# Fitting a nanobody to a helix and loop of 4a-hydroxytetrahydrobiopterin dehydratase

How does a binder grip a surface that offers so few large side chains? At this site on 4a-hydroxytetrahydrobiopterin dehydratase from Trebonia sp., a helix runs into a loop and then a strand. Glycine, alanine and proline leave much of the backbone exposed, and charges of both signs sit at one edge.

The structures and the direction of every binding change are computed predictions, unconfirmed by measurement.

Target: MDKLTSQQVTAELGTTPGWDVADGQLTRTVTRKDFRDALLYVNAIGYLAEQANHHPDIAITSWNKVTLHLVTHSAGGLTAKDFALARQISELG

Starting nanobody: QVQLVESGGGLVQAGGSLRLSCAASGSVSNIRLMGWYRQAPGKQRELVAAIISSGTITYADSVKGRFTLSRDNAKNTVYLQMNSLKPEDTAVYYCNVNEDYVYWGQGTQVTVSS

Here is the predicted structure of the unmutated complex.
Amino acid sequence: MDKLTSQQVTAELGTTPGWDVADGQLTRTVTRKDFRDALLYVNAIGYLAEQANHHPDIAITSWNKVTLHLVTHSAGGLTAKDFALARQISELG
Amino acid sequence: QVQLVESGGGLVQAGGSLRLSCAASGSVSNIRLMGWYRQAPGKQRELVAAIISSGTITYADSVKGRFTLSRDNAKNTVYLQMNSLKPEDTAVYYCNVNEDYVYWGQGTQVTVSS
């Protein structure tokens, strides 16, 4: 899986709702309704990650804030896998 | 929920300049990317320039040095200054905004005559 160029990353980002790029990684932070909703959201993300065999960093903080980071370490940057999973996660709401 | 208003297109001779603007209004909360794509007849829509929340600006290679993107955060508006225009720049230019959803403007025609 090939590392995307800056142009490719920006183009993909323009069609990947609710994600940012910071420090060479895709990042998404969302505030959920409550801790239960945050945990269920994280579980859904876990399912998607296992199906894709590609795993974000996932954190729940402040009981209902979920922070996600995606990068392809073996490629040294962002790849199409990161954006594909990011889009699936965006579809969860 | 977010409305985009584009302006600034038109007809210009090669070597000329145009300035595009795109204002985002409505329920605007957290803009992650604002920028411009373009689509020429028979071609795929391609990135021209975009600015992300950090302030980093990315340009397509074909426009570097000729186009300048700028942002007015107070107005949620981006501007594309297009200098040294070439016939190859002829396209419909679309404003693109990434927030909680992805939004596209209606498109504005830019025509560069030789």
């Amino acid at each position: 899986m090939d590392k995307l160029t800056s142009q490719q990353v920006t183009a993909e980002l323009g069609t990947t709702p609710g994600w940012d790029v910071a420090d060479g990684q895709l990042t998404r932070t969302v505030t959920r309704k409550d801790f239960r909703d945050a945990l269920l959201y994280v579980n859904a993300i876990g399912y998607l990650a296992e199906q894709a065999n590609h795993h974000p960093d996932i954190a729940i903080t402040s009981w209902n804030k979920v922070t996600l980071h995606l990068v392809t370490h073996s490629a040294g940057g962002l790849t199409a896998k990161d954006f594909a999973l990011a889009r699936q996660i965006s579809e969860l709401g | 929920q977010v409305q985009l208003v584009e302006s600034g297109g038109g007809l210009v001779q090669a070597g000329g300049s145009l300035r595009l603007s795109c204002a985002a209004s409505g329920s605007v909360s957290n803009i992650r990317l604002m920028g411009w794509y373009r689509q020429a007849p028979g071609k795929q829509r391609e990135l021209v320039a975009a600015i992300i929340s950090s302030g980093t600006i990315t340009y397509a290679d074909s426009v570097k040095g000729r186009f300048t993107l700028s942002r007015d955060n107070a107005k949620n508006t981006v501007y594309l200054q297009m200098n040294s225009l070439k016939p190859e720049d002829t396209a419909v230019y679309y404003c693109n905004v990434n927030e909680d959803y992805v939004y596209w403007g209606q498109g504005t025609q830019v025509t560069v005559s030789s």

Numbering is sequential along each chain, without an antibody scheme. In the starting model, the binder's L33, Y37, L47, T58, D61 and N96 meet the helix, while N98, E99 and V102 follow it into the loop. Binder R32 and S53 reach target D20 on the strand. Each candidate is made from the best design so far, the incumbent, and compared with it.

## D100->S

D100->S in CDR3 leaves predicted affinity about the same. Both aspartate and serine only graze target P17 and G18, so there seems to be little interaction to lose. The starting design remains the incumbent.

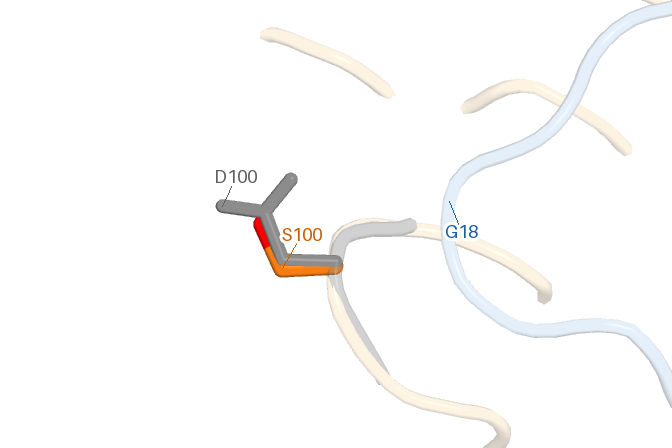
D100->S beside target G18, with the old side chain gray, the new one orange and target residues blue. Each close-up shows one of several predicted models, with close polar atoms joined by dashes; the description keeps to bonds found in a majority of the models.

## R32->I

With R32->I in CDR1, predicted affinity decreases sharply. The arginine lies along target G18, W19 and D20, hydrogen-bonding to the G18 backbone and forming a salt bridge with D20. Isoleucine can supply neither polar interaction, a plausible cause, although this candidate has no reliably modelled position on the target.

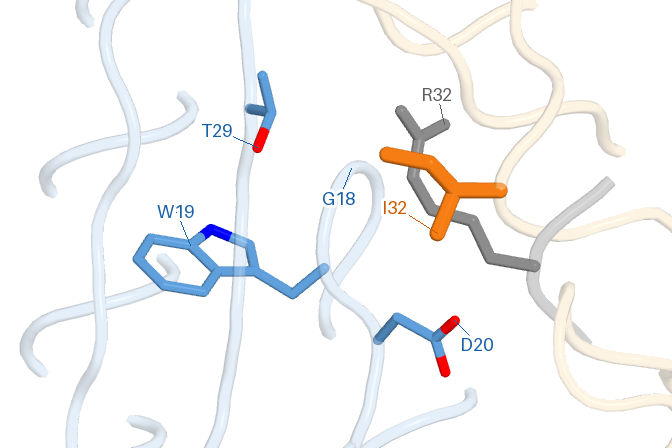
R32->I with target G18, W19, D20 and T29.

## L33->K

L33->K, next along CDR1, ranks far lower. Leucine rests against L13 and G14 of the target helix, whereas the lysine variant yields no trustworthy complex. Burying a charge against this nonpolar patch is probably costly.

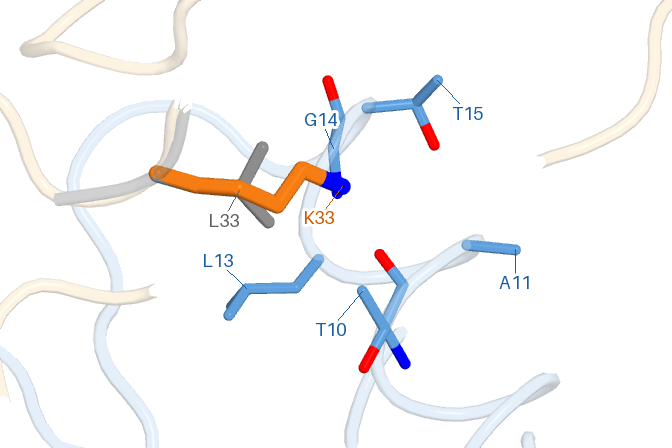
L33->K laid onto the incumbent's pose, near target T10, A11, L13, G14 and T15.

## N98->Y

The CDR3 mutation N98->Y is predicted to diminish binding greatly. Asparagine's compact amide hydrogen-bonds to the backbone of target L13, T16 and G18, where helix gives way to loop. A tyrosine ring is unlikely to fit there or reproduce those bonds, and the variant cannot be placed with confidence.

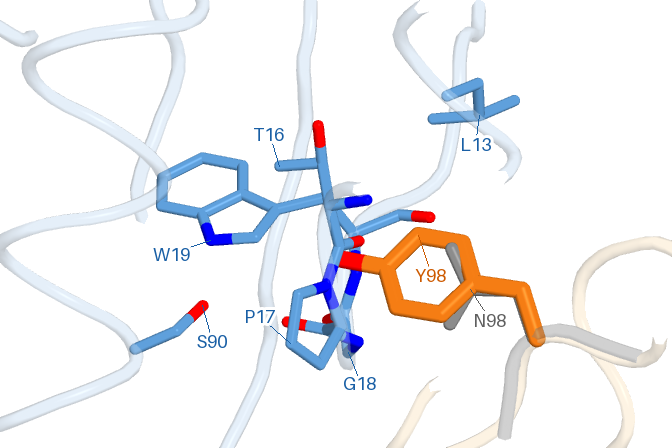
N98->Y superposed on the incumbent's pose, among target L13, T16, P17, G18 and W19.

## R32->V

R32->V underperforms in silico. Valine still touches target D20, but gives up the salt bridge, the G18 hydrogen bond and the packing along G18 and W19. A new contact between binder N98 and target P17 apparently cannot compensate, and R32 stays.

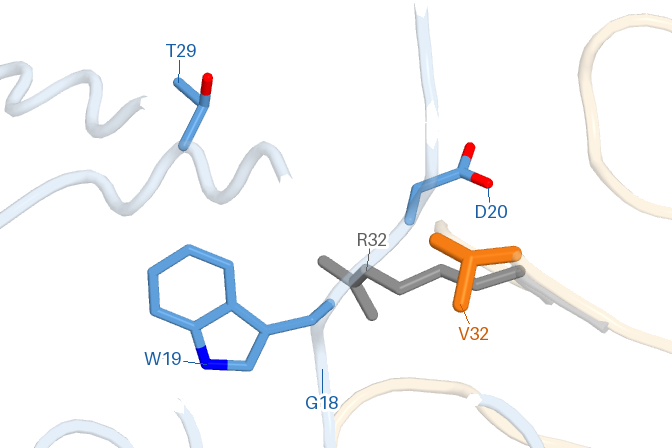
R32->V facing target G18, W19, D20 and T29.

## N98->G

Predicted affinity decreases steeply with N98->G. Glycine makes no persistent contact with the target, leaving the backbone of L13, T16 and G18 without its amide partner. Since removing the side chain also hurts, excess bulk cannot be the only hazard at this position.

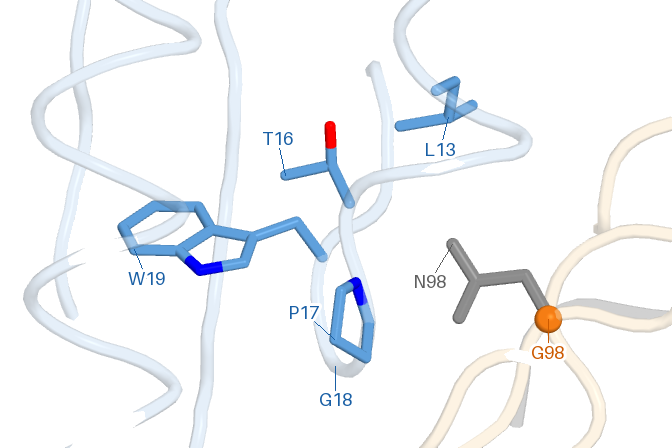
N98->G with target L13 and the loop from T16 to W19.

## T58->G

T58->G in CDR2 ranks about level with the incumbent and is not kept. Threonine leans on target Q7 and T10 and hydrogen-bonds to T10, which glycine merely brushes. Elsewhere, binder I52 gains contact with target L13, while binder V102 loses contact with G14. Either these shifts balance out or the threonine contributes little.

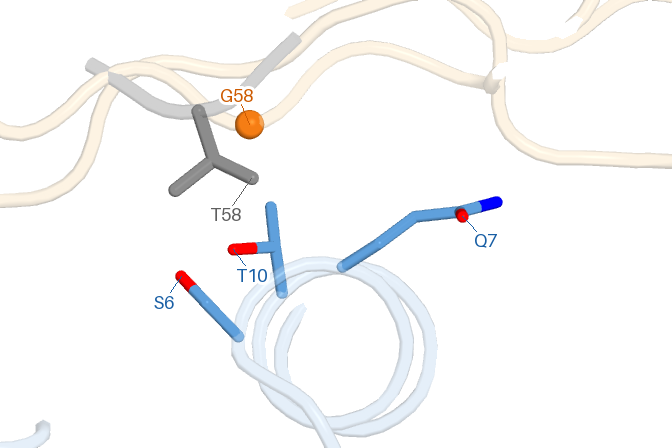
T58->G opposite target S6, Q7 and T10.

## D100->E

D100->E is predicted to boost binding. Where aspartate only skims target P17 and G18, glutamate forms a salt bridge with target R28. The charge is unchanged, so the gain likely comes from reach: an extra methylene brings the carboxylate to its partner. This candidate becomes the incumbent.

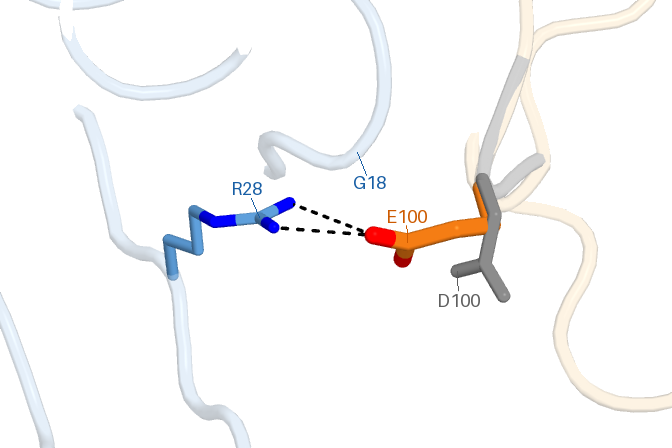
D100->E with target G18 and R28.

## V102->S

V102->S in CDR3 ranks far below the new incumbent. Valine covers target G14, T15 and P17, and serine exchanges that packing for a hydrogen bond to the G14 backbone. Binder Y37 and N98 also pick up contacts with target A11 and P17, respectively. Nonpolar cover seems worth more here, perhaps because a hydroxyl must give up water to make its bond.

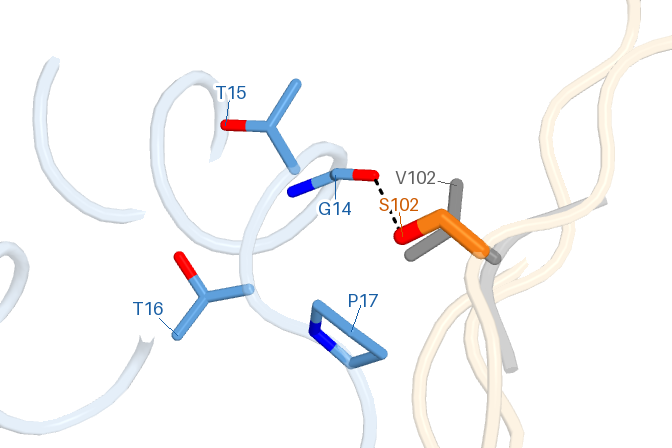
V102->S against target G14, T15, T16 and P17.

## Y101->I

Y101->I makes no appreciable difference to predicted binding. Either side chain has only glancing contact with target P17, suggesting that this CDR3 position is peripheral. Tyrosine is retained.

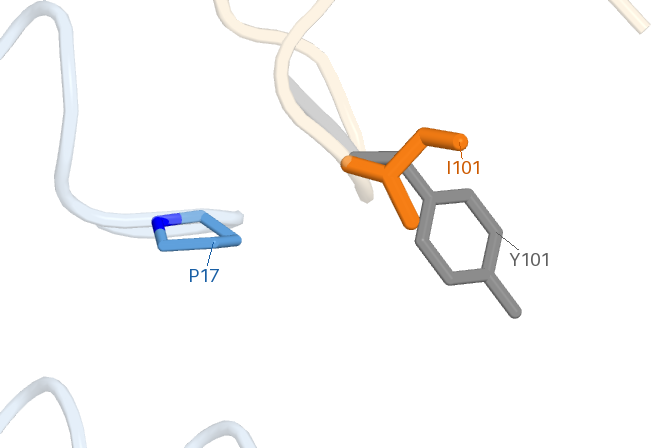
Y101->I near target P17.

## S53->R

Predicted affinity increases with S53->R in CDR2. Serine hydrogen-bonds to target D20, while arginine lies against it and forms a salt bridge. D20 already pairs with binder R32, but a carboxylate can engage several partners, and the added attraction and packing plausibly explain the gain. R53 joins E100 in the incumbent.

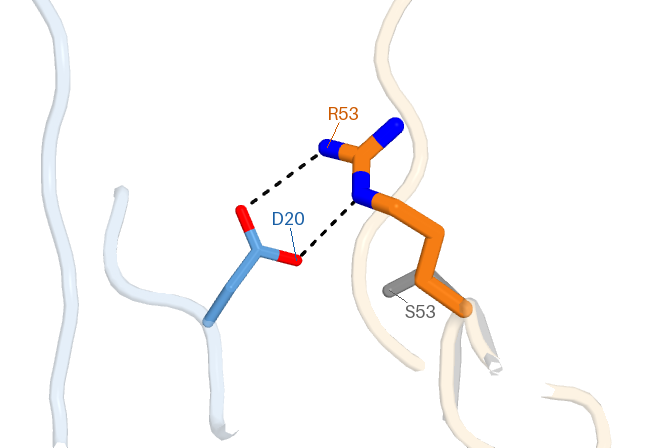
S53->R beside target D20.

## R32->M

R32->M underperforms by a wide margin in silico. Methionine preserves the packing along target G18, W19 and D20, but loses the salt bridge and the G18 hydrogen bond. Binder N98 gains a bond to the target's W19 backbone without rescuing the candidate. This suggests that arginine's charged, hydrogen-bonding tip matters even with R53 present.

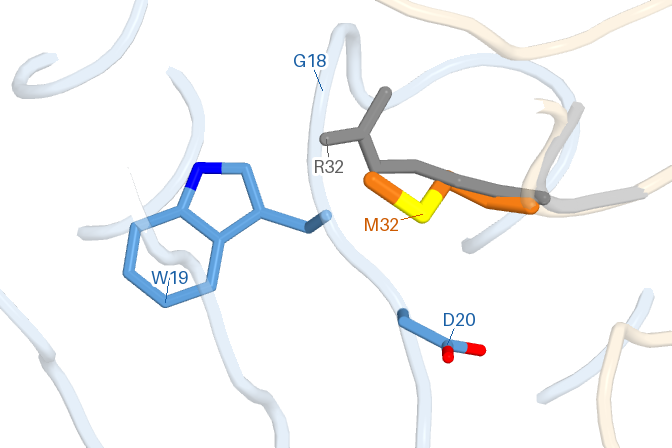
R32->M alongside target G18, W19 and D20.

## R53->H

R53->H ranks lower than the incumbent. Histidine, shorter and mostly uncharged at neutral pH, scarcely reaches target D20, so both the salt bridge and the packing disappear. That supports the idea that length and charge count here, and R53 is kept.

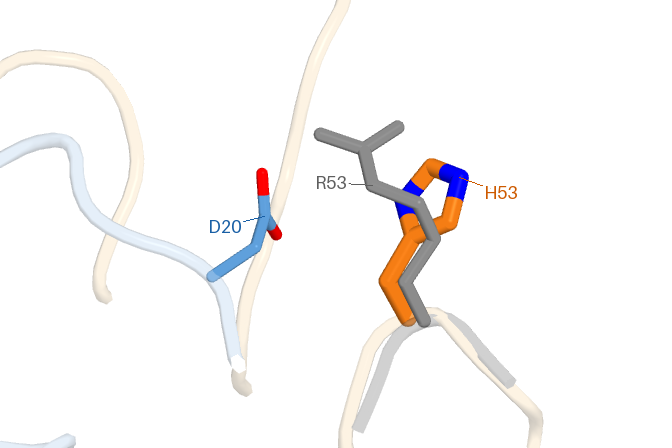
R53->H next to target D20.

## N98->A

N98->A brings a large decrease in predicted affinity. Alanine sits against target G14, but cannot replace the hydrogen bonds to L13, T16 and G18. Binder R32 also loses its bond to G18. With tyrosine, glycine and alanine all faring poorly, the missing amide is the likeliest common cause.

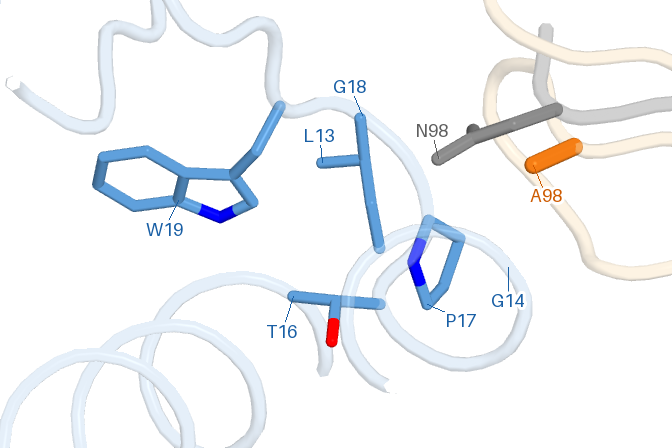
N98->A surrounded by target L13, G14 and T16 to W19.

## E99->M

Predicted binding is essentially unchanged by E99->M, and the incumbent stands. This CDR3 residue bonds through its own backbone to that of target G18, which methionine does too. The negative charge appears dispensable.

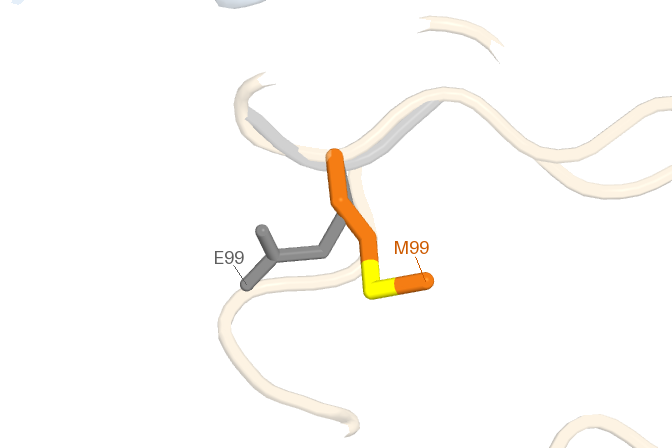
E99->M, with no target residue close enough to draw.

## E99->D

E99->D is predicted to diminish binding, so glutamate stays. The backbone hydrogen bond with target G18 survives, and the contacts do not explain the loss. Chemical similarity is evidently no guarantee of a neutral mutation.

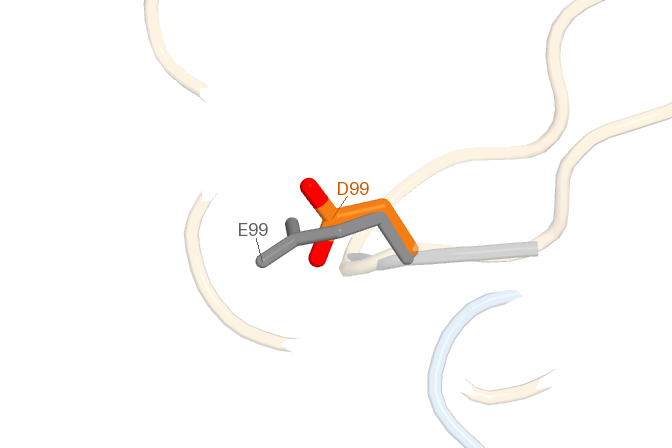
E99->D, with no target residue within drawing range.

## L33->M

L33->M outperforms the incumbent in silico and replaces it. Methionine keeps leucine's contacts with target L13 and G14 and extends to T10, a helical turn away. Its flexible chain probably covers more of the helix without the charge that lysine brings.

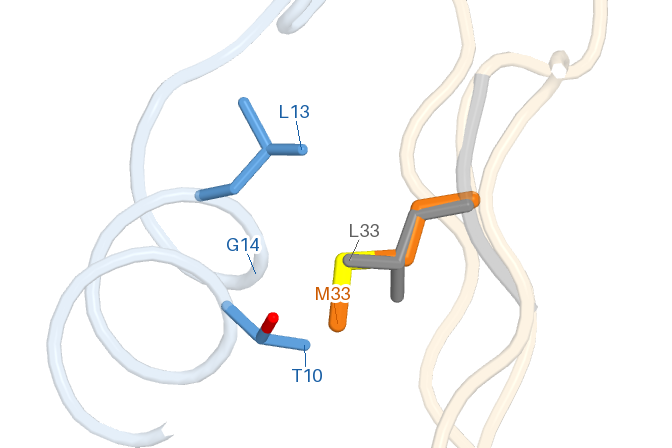
L33->M against target T10, L13 and G14.

## L33->M/S53->R/D100->E

The best design overall carries L33->M/S53->R/D100->E. It ranks far higher than the start and has a confidently predicted interface.

Final nanobody: QVQLVESGGGLVQAGGSLRLSCAASGSVSNIRMMGWYRQAPGKQRELVAAIIRSGTITYADSVKGRFTLSRDNAKNTVYLQMNSLKPEDTAVYYCNVNEEYVYWGQGTQVTVSS

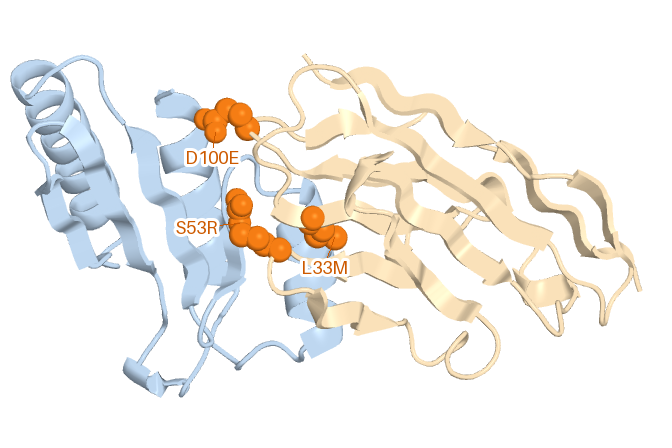
The whole final complex, with the target pale blue, the binder pale orange and the side chains changed by L33->M/S53->R/D100->E as orange spheres.

## What this target wants from a binder

The predictions favor a binder that hydrogen-bonds to the exposed backbone where the target helix ends. Binder N98 does this with a small amide, and R32 links the loop to target D20. Every replacement tried at either position ranks lower.

Around that core, they favor nonpolar cover: a flexible methionine at binder position 33 along the helix, and valine at 102 over target G14, T15 and P17. At the edge, they favor complementary charges with enough reach, namely arginine at 53 for target D20 and glutamate at 100 for target R28.

Binder positions 58 and 101 tolerate the mutations tried, and 99, which makes its contact through the backbone, accepts methionine. The changes to avoid, on these predictions, are removing the arginine at 32 or the amide at 98, putting lysine at 33 or serine at 102, and using histidine at 53 or aspartate at 99.